Client: The target is competence protein TfoX from Bacillota, possibly just one domain of it: MATKRETLEQLLDRLTPHADVSFRAMMGEYVLYCGGKVVGGLYDGRLLVKPVAAACAMLPEAPLELSYDGAKPMLRVPFELPGETLAALFTAVADALPEPKKRRE

The starting design is a nanobody: AVQLQASGGGFVQPGGSLRLSCAASGFEYVIPPMGWFRQAPGKEREFVSYISQLGPKTYYADSVKGRFTISRDNSKNTVYLQMNSLRAEDTATYYCAKARRSRSIGSESNYDYWGQGTQVTVSS

Predicted starting complex, target first:
Amino acid sequence: MATKRETLEQLLDRLTPHADVSFRAMMGEYVLYCGGKVVGGLYDGRLLVKPVAAACAMLPEAPLELSYDGAKPMLRVPFELPGETLAALFTAVADALPEPKKRRE
Amino acid sequence: AVQLQASGGGFVQPGGSLRLSCAASGFEYVIPPMGWFRQAPGKEREFVSYISQLGPKTYYADSVKGRFTISRDNSKNTVYLQMNSLRAEDTATYYCAKARRSRSIGSESNYDYWGQGTQVTVSS
């Protein structure tokens, strides 16, 4: 299964006023970045984020799900959360992650 | 490292046209929302235009609305500024920059990476 482009567009419209969020398309799904760090993605229409301590604390009832067989569990985020809440969550995940590998120019 | 390379400036007569390009590299994702700013000698840098990452949302400073068009080609990692009906007051160094948020698009603090400028000179 794949994620519809419209799902990505609706998510970005709610997030980008509040946070530096971007994406990469991959095989019908989307990898999501915040502040240049991979924080999660859209997989089969589900919004999944890395389950850092701060994110789990913000969403204590959210289930863990796999993006694909063999992946690490990720936190399933209710899609209908307010944009400011989603942005705070994405920022909290990004803040807990190390800097990504940098490309040399 | 993230780099933004602005080009396409030059000398043009009033009423003429130029197309600026901002080639982006170093992003692991679809090139981000981008803005154009300009700075004339002795003046503060001012907002010119903004384009969202997906390209349907564009914004323009009032002074350029109807004359300038921002666009993007994500397959080439490039943003463009088509400048038509140029006037002497458009003379400036033009900079492209990566936007952080889709709010405060006219504020320099919303931009965390900047290209070197390209000079546009409009004179008869």

How does it sit on the target?

Consultant: Its CDR1 lies along the target strand carrying S22, F23 and R24, and reaches target Y33. CDR2 meets F23 and the target helix bearing E9, L12 and D13. CDR3 covers target T16, at the end of that helix, and the loop from P17 to D20, where binder K98 forms a salt bridge with D20. Numbering runs sequentially along each chain, without an antibody scheme. Every structure here, like every gain, loss or neutral effect, is computed rather than measured.

Client: Binder V30, in CDR1, rests against target F23, and their backbones share a hydrogen bond. Is complex formation favoured or disfavoured by V30E?

Consultant: Favoured, the predictions say, so this mutant becomes the template, the design on which further mutations are made. E30 keeps the same contacts, which leaves the gain unexplained, though an acid may suit the positive charge of nearby target R24.

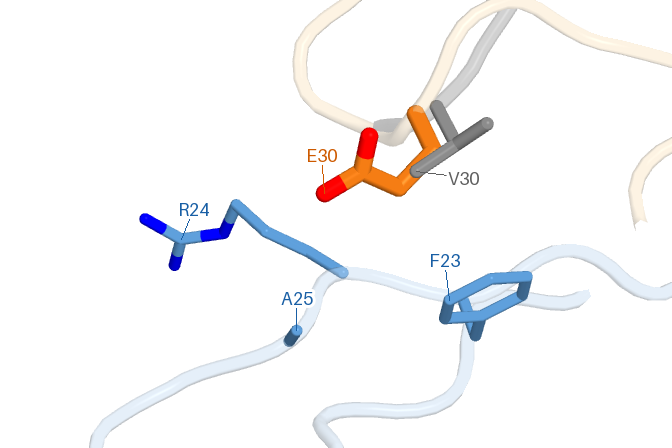
V30E is shown with the old side chain gray, the new one orange, and target F23, R24 and A25 blue. Throughout, dashed lines are the polar contacts of just the one model drawn; only those that persist from model to model count as bonds in the text.

Client: Binder P32, also in CDR1, has no lasting contact with the target. Should P32L be considered a gain-of-binding variant?

Consultant: No, it is predicted to lose binding, and the template stands. Leucine finds no stable contact either, and binder Q53 comes away from target S22. The effect is probably indirect, through loop shape.

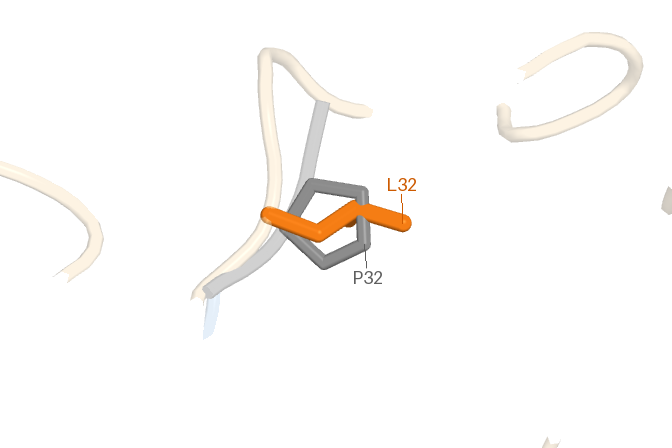
P32L is shown with no target residue close enough to draw.

Client: Binder L54, in CDR2, nestles against target E9, L12 and F23. Is L54R a gain-of-affinity substitution?

Consultant: No, predicted affinity falls sharply, so leucine stays. The mutant has no reliable bound arrangement to inspect. A long, charged side chain plausibly fits poorly against the hydrophobic L12 and F23.

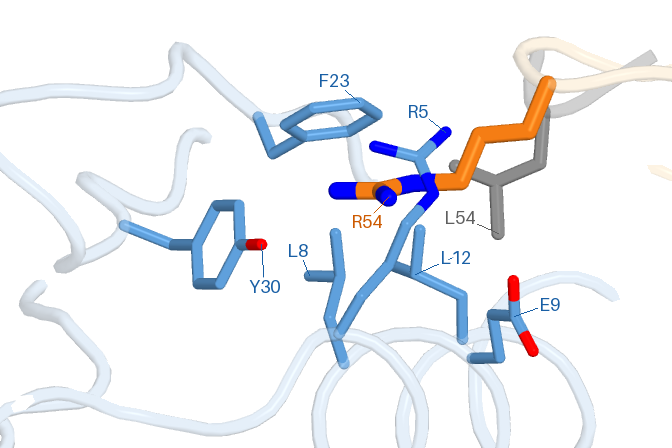
L54R is overlaid on the template's pose, with target R5, L8, E9, L12 and F23.

Client: Binder P56, in CDR2, makes no consistent target contact. Does P56S favour or disfavour complex formation?

Consultant: It favours it in the model, and the template becomes V30E/P56S. S56 hydrogen-bonds to target E9, and binder Q53 gains a hydrogen bond to the backbone of target F23. Serine offers a hydroxyl that proline lacks, and its freer backbone may help the loop settle.

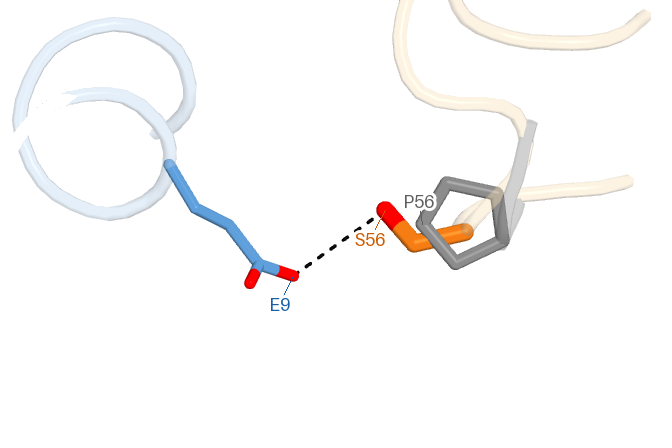
P56S is shown with target E9.

Client: Binder E28, in CDR1, has a backbone hydrogen bond to target R24 and leans on target Y33. Does E28D count as a gain-of-binding variant?

Consultant: No, predicted binding is about neutral, and the mutation is not kept. D28 retains those contacts and adds a backbone hydrogen bond to Y33. Either length of acid seems acceptable here.

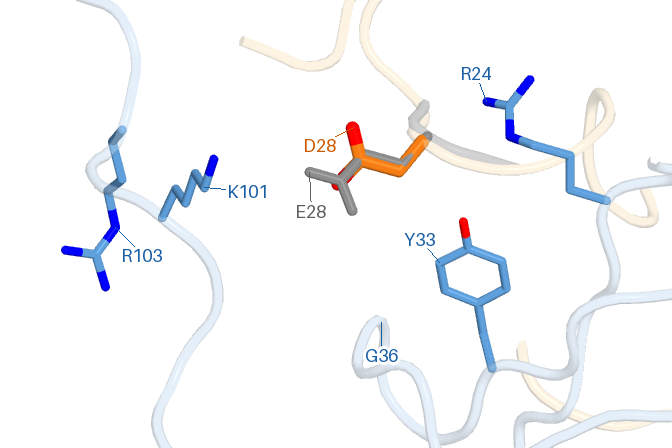
E28D is shown with target R24, Y33, G36, K101 and R103.

Client: Binder S102, in CDR3, sits against target T16. Their backbones pair, and the serine also hydrogen-bonds to T16's backbone and side chain. Is S102T a gain-of-affinity substitution?

Consultant: No, it reduces computed affinity, so serine remains. The bond to T16's side chain disappears, as does the one between binder S56 and target E9. The added methyl group may keep the hydroxyl from its best orientation.

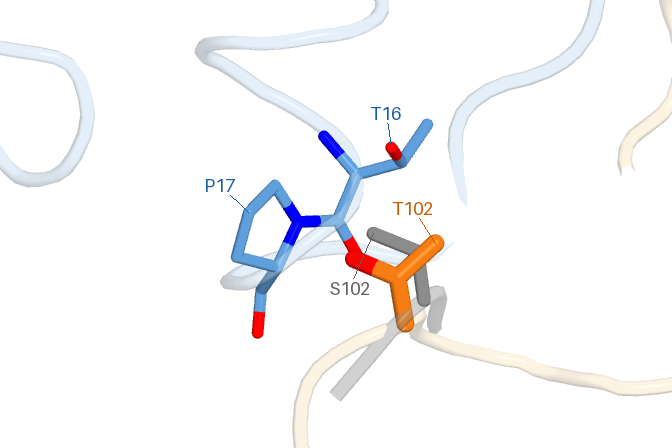
S102T is shown with target T16 and P17.

Client: Binder Y29, in CDR1, lies against target S22 and Y33. Is complex formation favoured or disfavoured by Y29W?

Consultant: Disfavoured, by prediction, and the template keeps tyrosine. Tryptophan holds the same contacts and also reaches target G36, so the contacts do not explain the loss. Touching more of the target need not mean fitting it better.

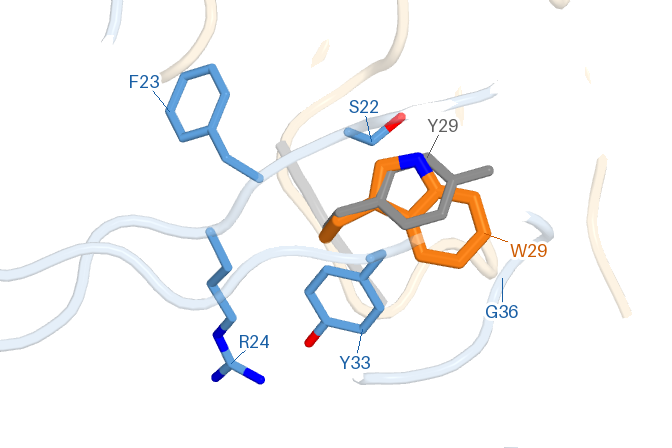
Y29W is shown with target S22, F23, R24, Y33 and G36.

Client: Binder K57, in CDR2, forms a salt bridge with target D13. Should K57Y be considered a gain-of-binding variant?

Consultant: No, it is expected to lose binding heavily and is set aside. Tyrosine touches D13 and hydrogen-bonds to it, but probably cannot make up for the missing charge pair. Binder Q53 and S56 also lose their hydrogen bonds to target F23 and E9, respectively.

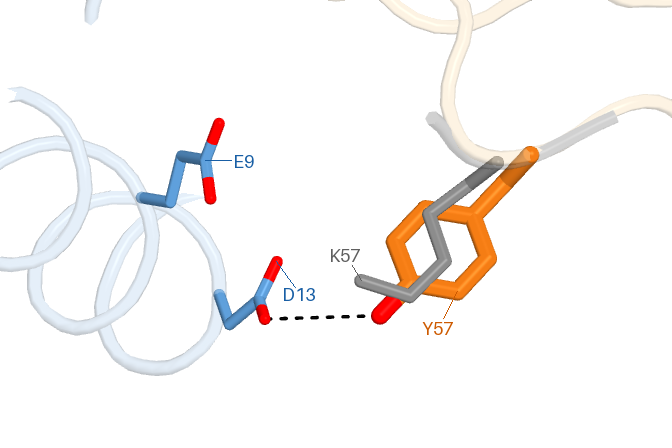
K57Y is shown with target E9 and D13.

Client: In this template, binder L54 touches target R5 as well as E9, L12 and F23. Is L54F a gain-of-affinity substitution?

Consultant: No, modelled affinity drops steeply, and L54 is retained. This mutant cannot be placed on the target with confidence. Since phenylalanine is hydrophobic too, the site seems to select for size and shape as well.

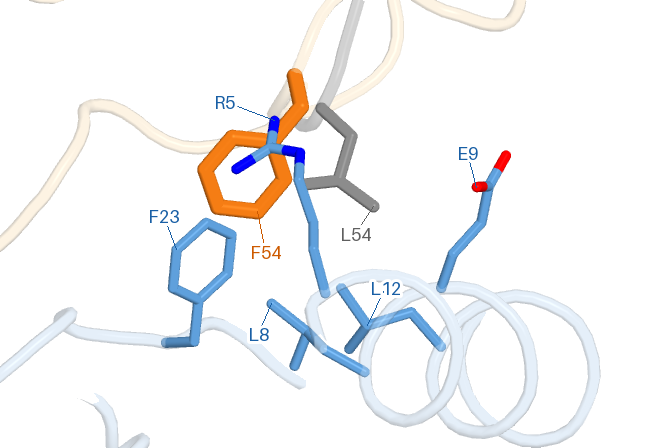
L54F is overlaid on the template's pose, with target R5, L8, E9, L12 and F23.

Client: Back at binder S102, with its hydrogen bonds to target T16, does S102L favour or disfavour complex formation?

Consultant: It strongly disfavours it in the predictions, so the template is unchanged. Leucine keeps the backbone pairing with T16 and rests on target P17, but the side-chain hydrogen bonds are gone, as is binder S56's bond to target E9. Losing the hydroxyl is the likely cost.

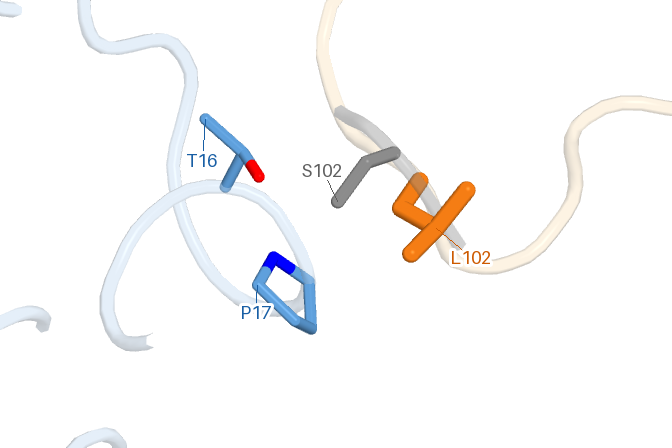
S102L is shown with target T16 and P17.

Client: In the V30E/P56S template, binder P32 just grazes target S22. Should P32L be considered a gain-of-binding variant here?

Consultant: Yes, it gains a great deal of predicted binding, and the template becomes V30E/P32L/P56S. Leucine itself still only grazes S22, but CDR1 rearranges. Binder E30 now hydrogen-bonds to target S22 and lies against target Y33. Binder Y29 leaves those residues for target R24, binder E28 lets go of Y33, and binder I31 now supplies the backbone pairing with target F23.

The gain probably comes from this reseating of the loop. The same mutation is unfavourable without P56S, so its effect depends on a residue in another loop.

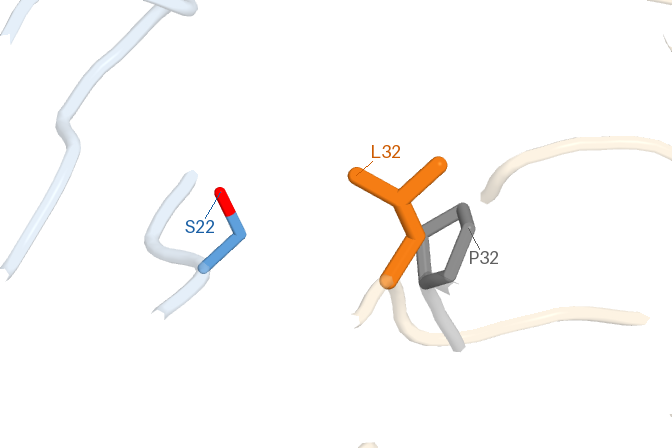
P32L is shown with target S22.

Client: Binder Q53, in CDR2, now contacts target L12 and F23 and hydrogen-bonds to the backbone of target V21. Is Q53E a gain-of-affinity substitution?

Consultant: No, it greatly reduces predicted affinity, and glutamine stays. No dependable model of the complex emerges. Glutamine's amide can donate a hydrogen bond to a backbone carbonyl, whereas glutamate cannot, and it would presumably bury a charge beside hydrophobic residues.

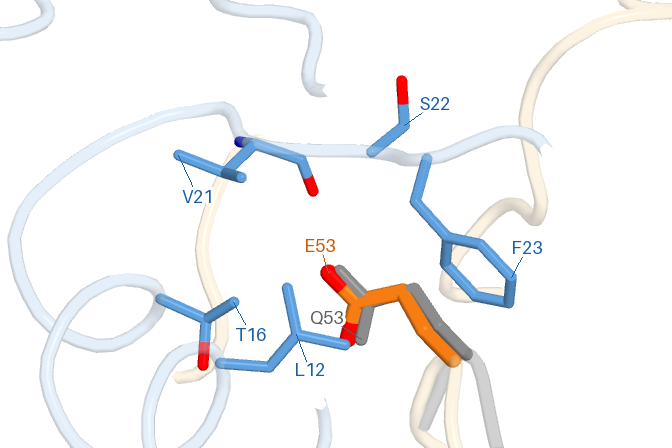
Q53E is overlaid on the template's pose, with target L12, T16, V21, S22 and F23.

Client: Binder L32 only brushes target S22. Is complex formation favoured or disfavoured by L32G?

Consultant: Strongly disfavoured in the model, so L32 is kept. Glycine brushes S22 too, but the nanobody shifts. Binder E30 loses target S22 and Y33, and binder I31 loses its backbone bond to target F23. Binder Y29 returns to Y33, and binder Q53 to S22 and the F23 backbone, without making up the loss. Leucine's bulk may hold CDR1 in a shape that flexible glycine cannot.

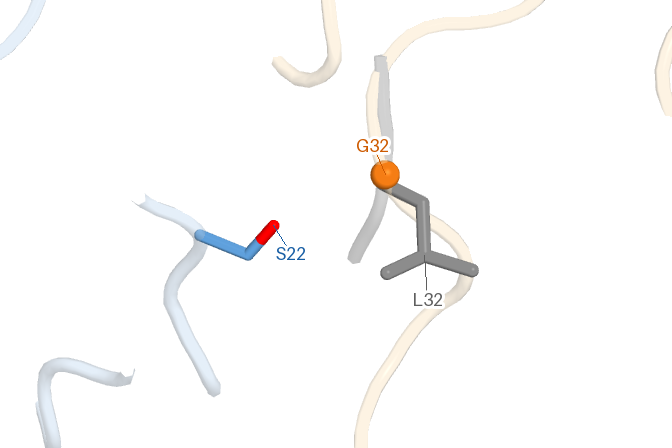
L32G is shown with target S22.

Client: Binder R101, in CDR3, lies over target P17 and H18. Does R101G count as a gain-of-binding variant?

Consultant: No, computed binding is roughly unchanged, and the template keeps arginine. Glycine only skims target T16 and A19. Binder S102 loses its bond to T16's side chain and binder R103 leaves P17, while binder L32 settles against target S22 and binder Q53 hydrogen-bonds to T16. These changes may cancel out.

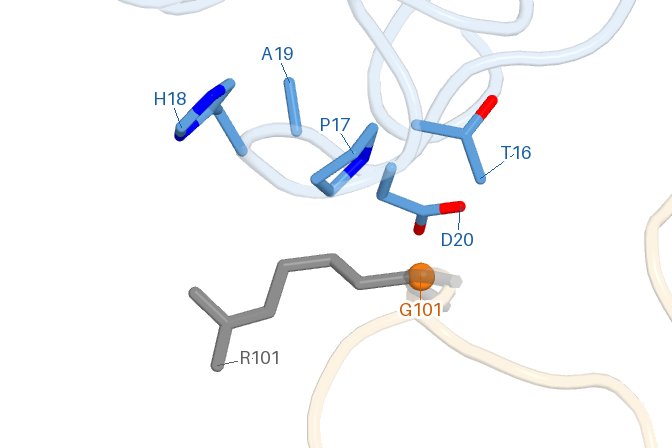
R101G is shown with target T16, P17, H18, A19 and D20.

Client: The template's S102 still has its hydrogen-bond network with target T16. Is S102D a gain-of-affinity substitution?

Consultant: No, expected affinity is much lower, and the mutation is dropped. Aspartate keeps the backbone pairing and the bond to T16's side chain, and touches target P17 as well. However, its side chain no longer bonds to T16's backbone, probably because a carboxylate cannot act as a donor. Of the residues tried here, only serine completes the network.

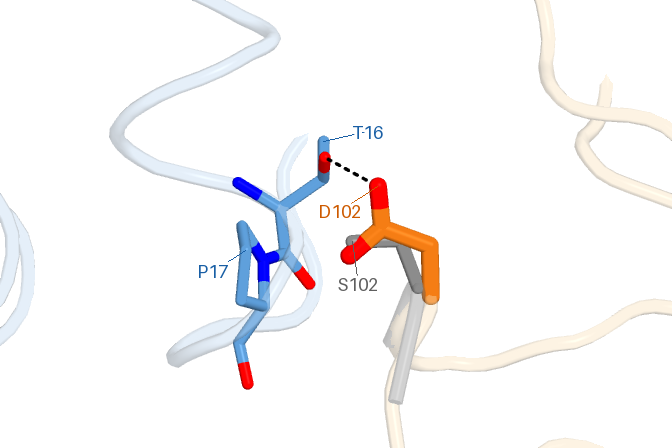
S102D is shown with target T16 and P17.

Client: Binder L54 now sits among target R5, L8, E9, L12 and F23, with a backbone hydrogen bond to R5. Does L54G favour or disfavour complex formation?

Consultant: It is predicted to disfavour it severely, and the template stands. The mutant's position on the target is too uncertain to read contacts from. Removing the side chain presumably empties a hydrophobic site that leucine fills and that arginine and phenylalanine fit badly.

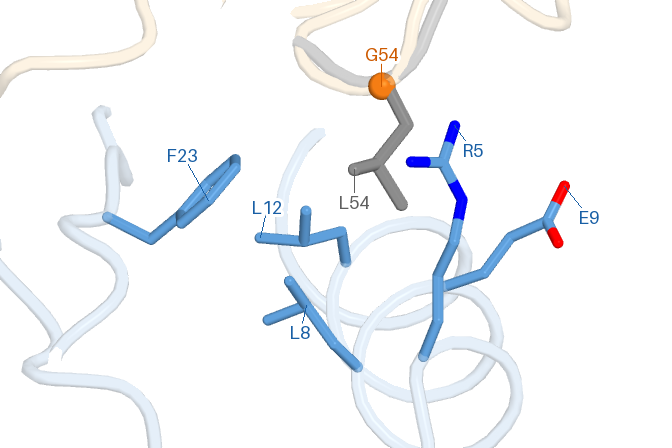
L54G is overlaid on the template's pose, with target R5, L8, E9, L12 and F23.

Client: Which design ranks highest overall?

Consultant: V30E/P32L/P56S, which has far better predicted binding than the start and a confidently modelled interface. Its sequence is: AVQLQASGGGFVQPGGSLRLSCAASGFEYEILPMGWFRQAPGKEREFVSYISQLGSKTYYADSVKGRFTISRDNSKNTVYLQMNSLRAEDTATYYCAKARRSRSIGSESNYDYWGQGTQVTVSS

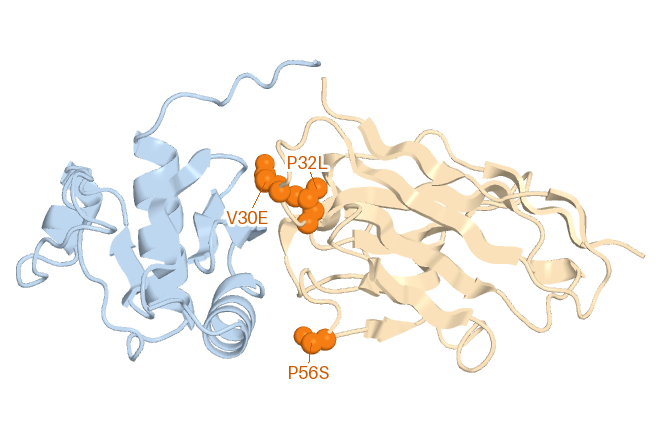
The whole final complex is shown with the target pale blue, the binder pale orange, and the side chains that differ from the start as orange spheres.

Client: What does this target want from a binder?

Consultant: Against the target's helix and F23, the predictions favour leucine at binder position 54 and a neutral amide at 53. The helix's acidic residues suit a hydroxyl at binder 56, for target E9, and a positive charge at 57, for target D13. In CDR3 they favour serine at 102, a small donor and acceptor for target T16. Binder K98 keeps its salt bridge to target D20, though no mutant tests it.

Along the target strand, they favour glutamate at binder 30 and, with S56 present, leucine at 32, which seems to position CDR1 so that I31 pairs with target F23. Aspartate at binder 28 or glycine at 101 makes little difference.

They argue against arginine, phenylalanine or glycine at binder 54, an acid at 53, and trading the charge at 57 for tyrosine. Tryptophan at 29, glycine at 32, and larger or acidic side chains at 102 are also predicted to weaken binding.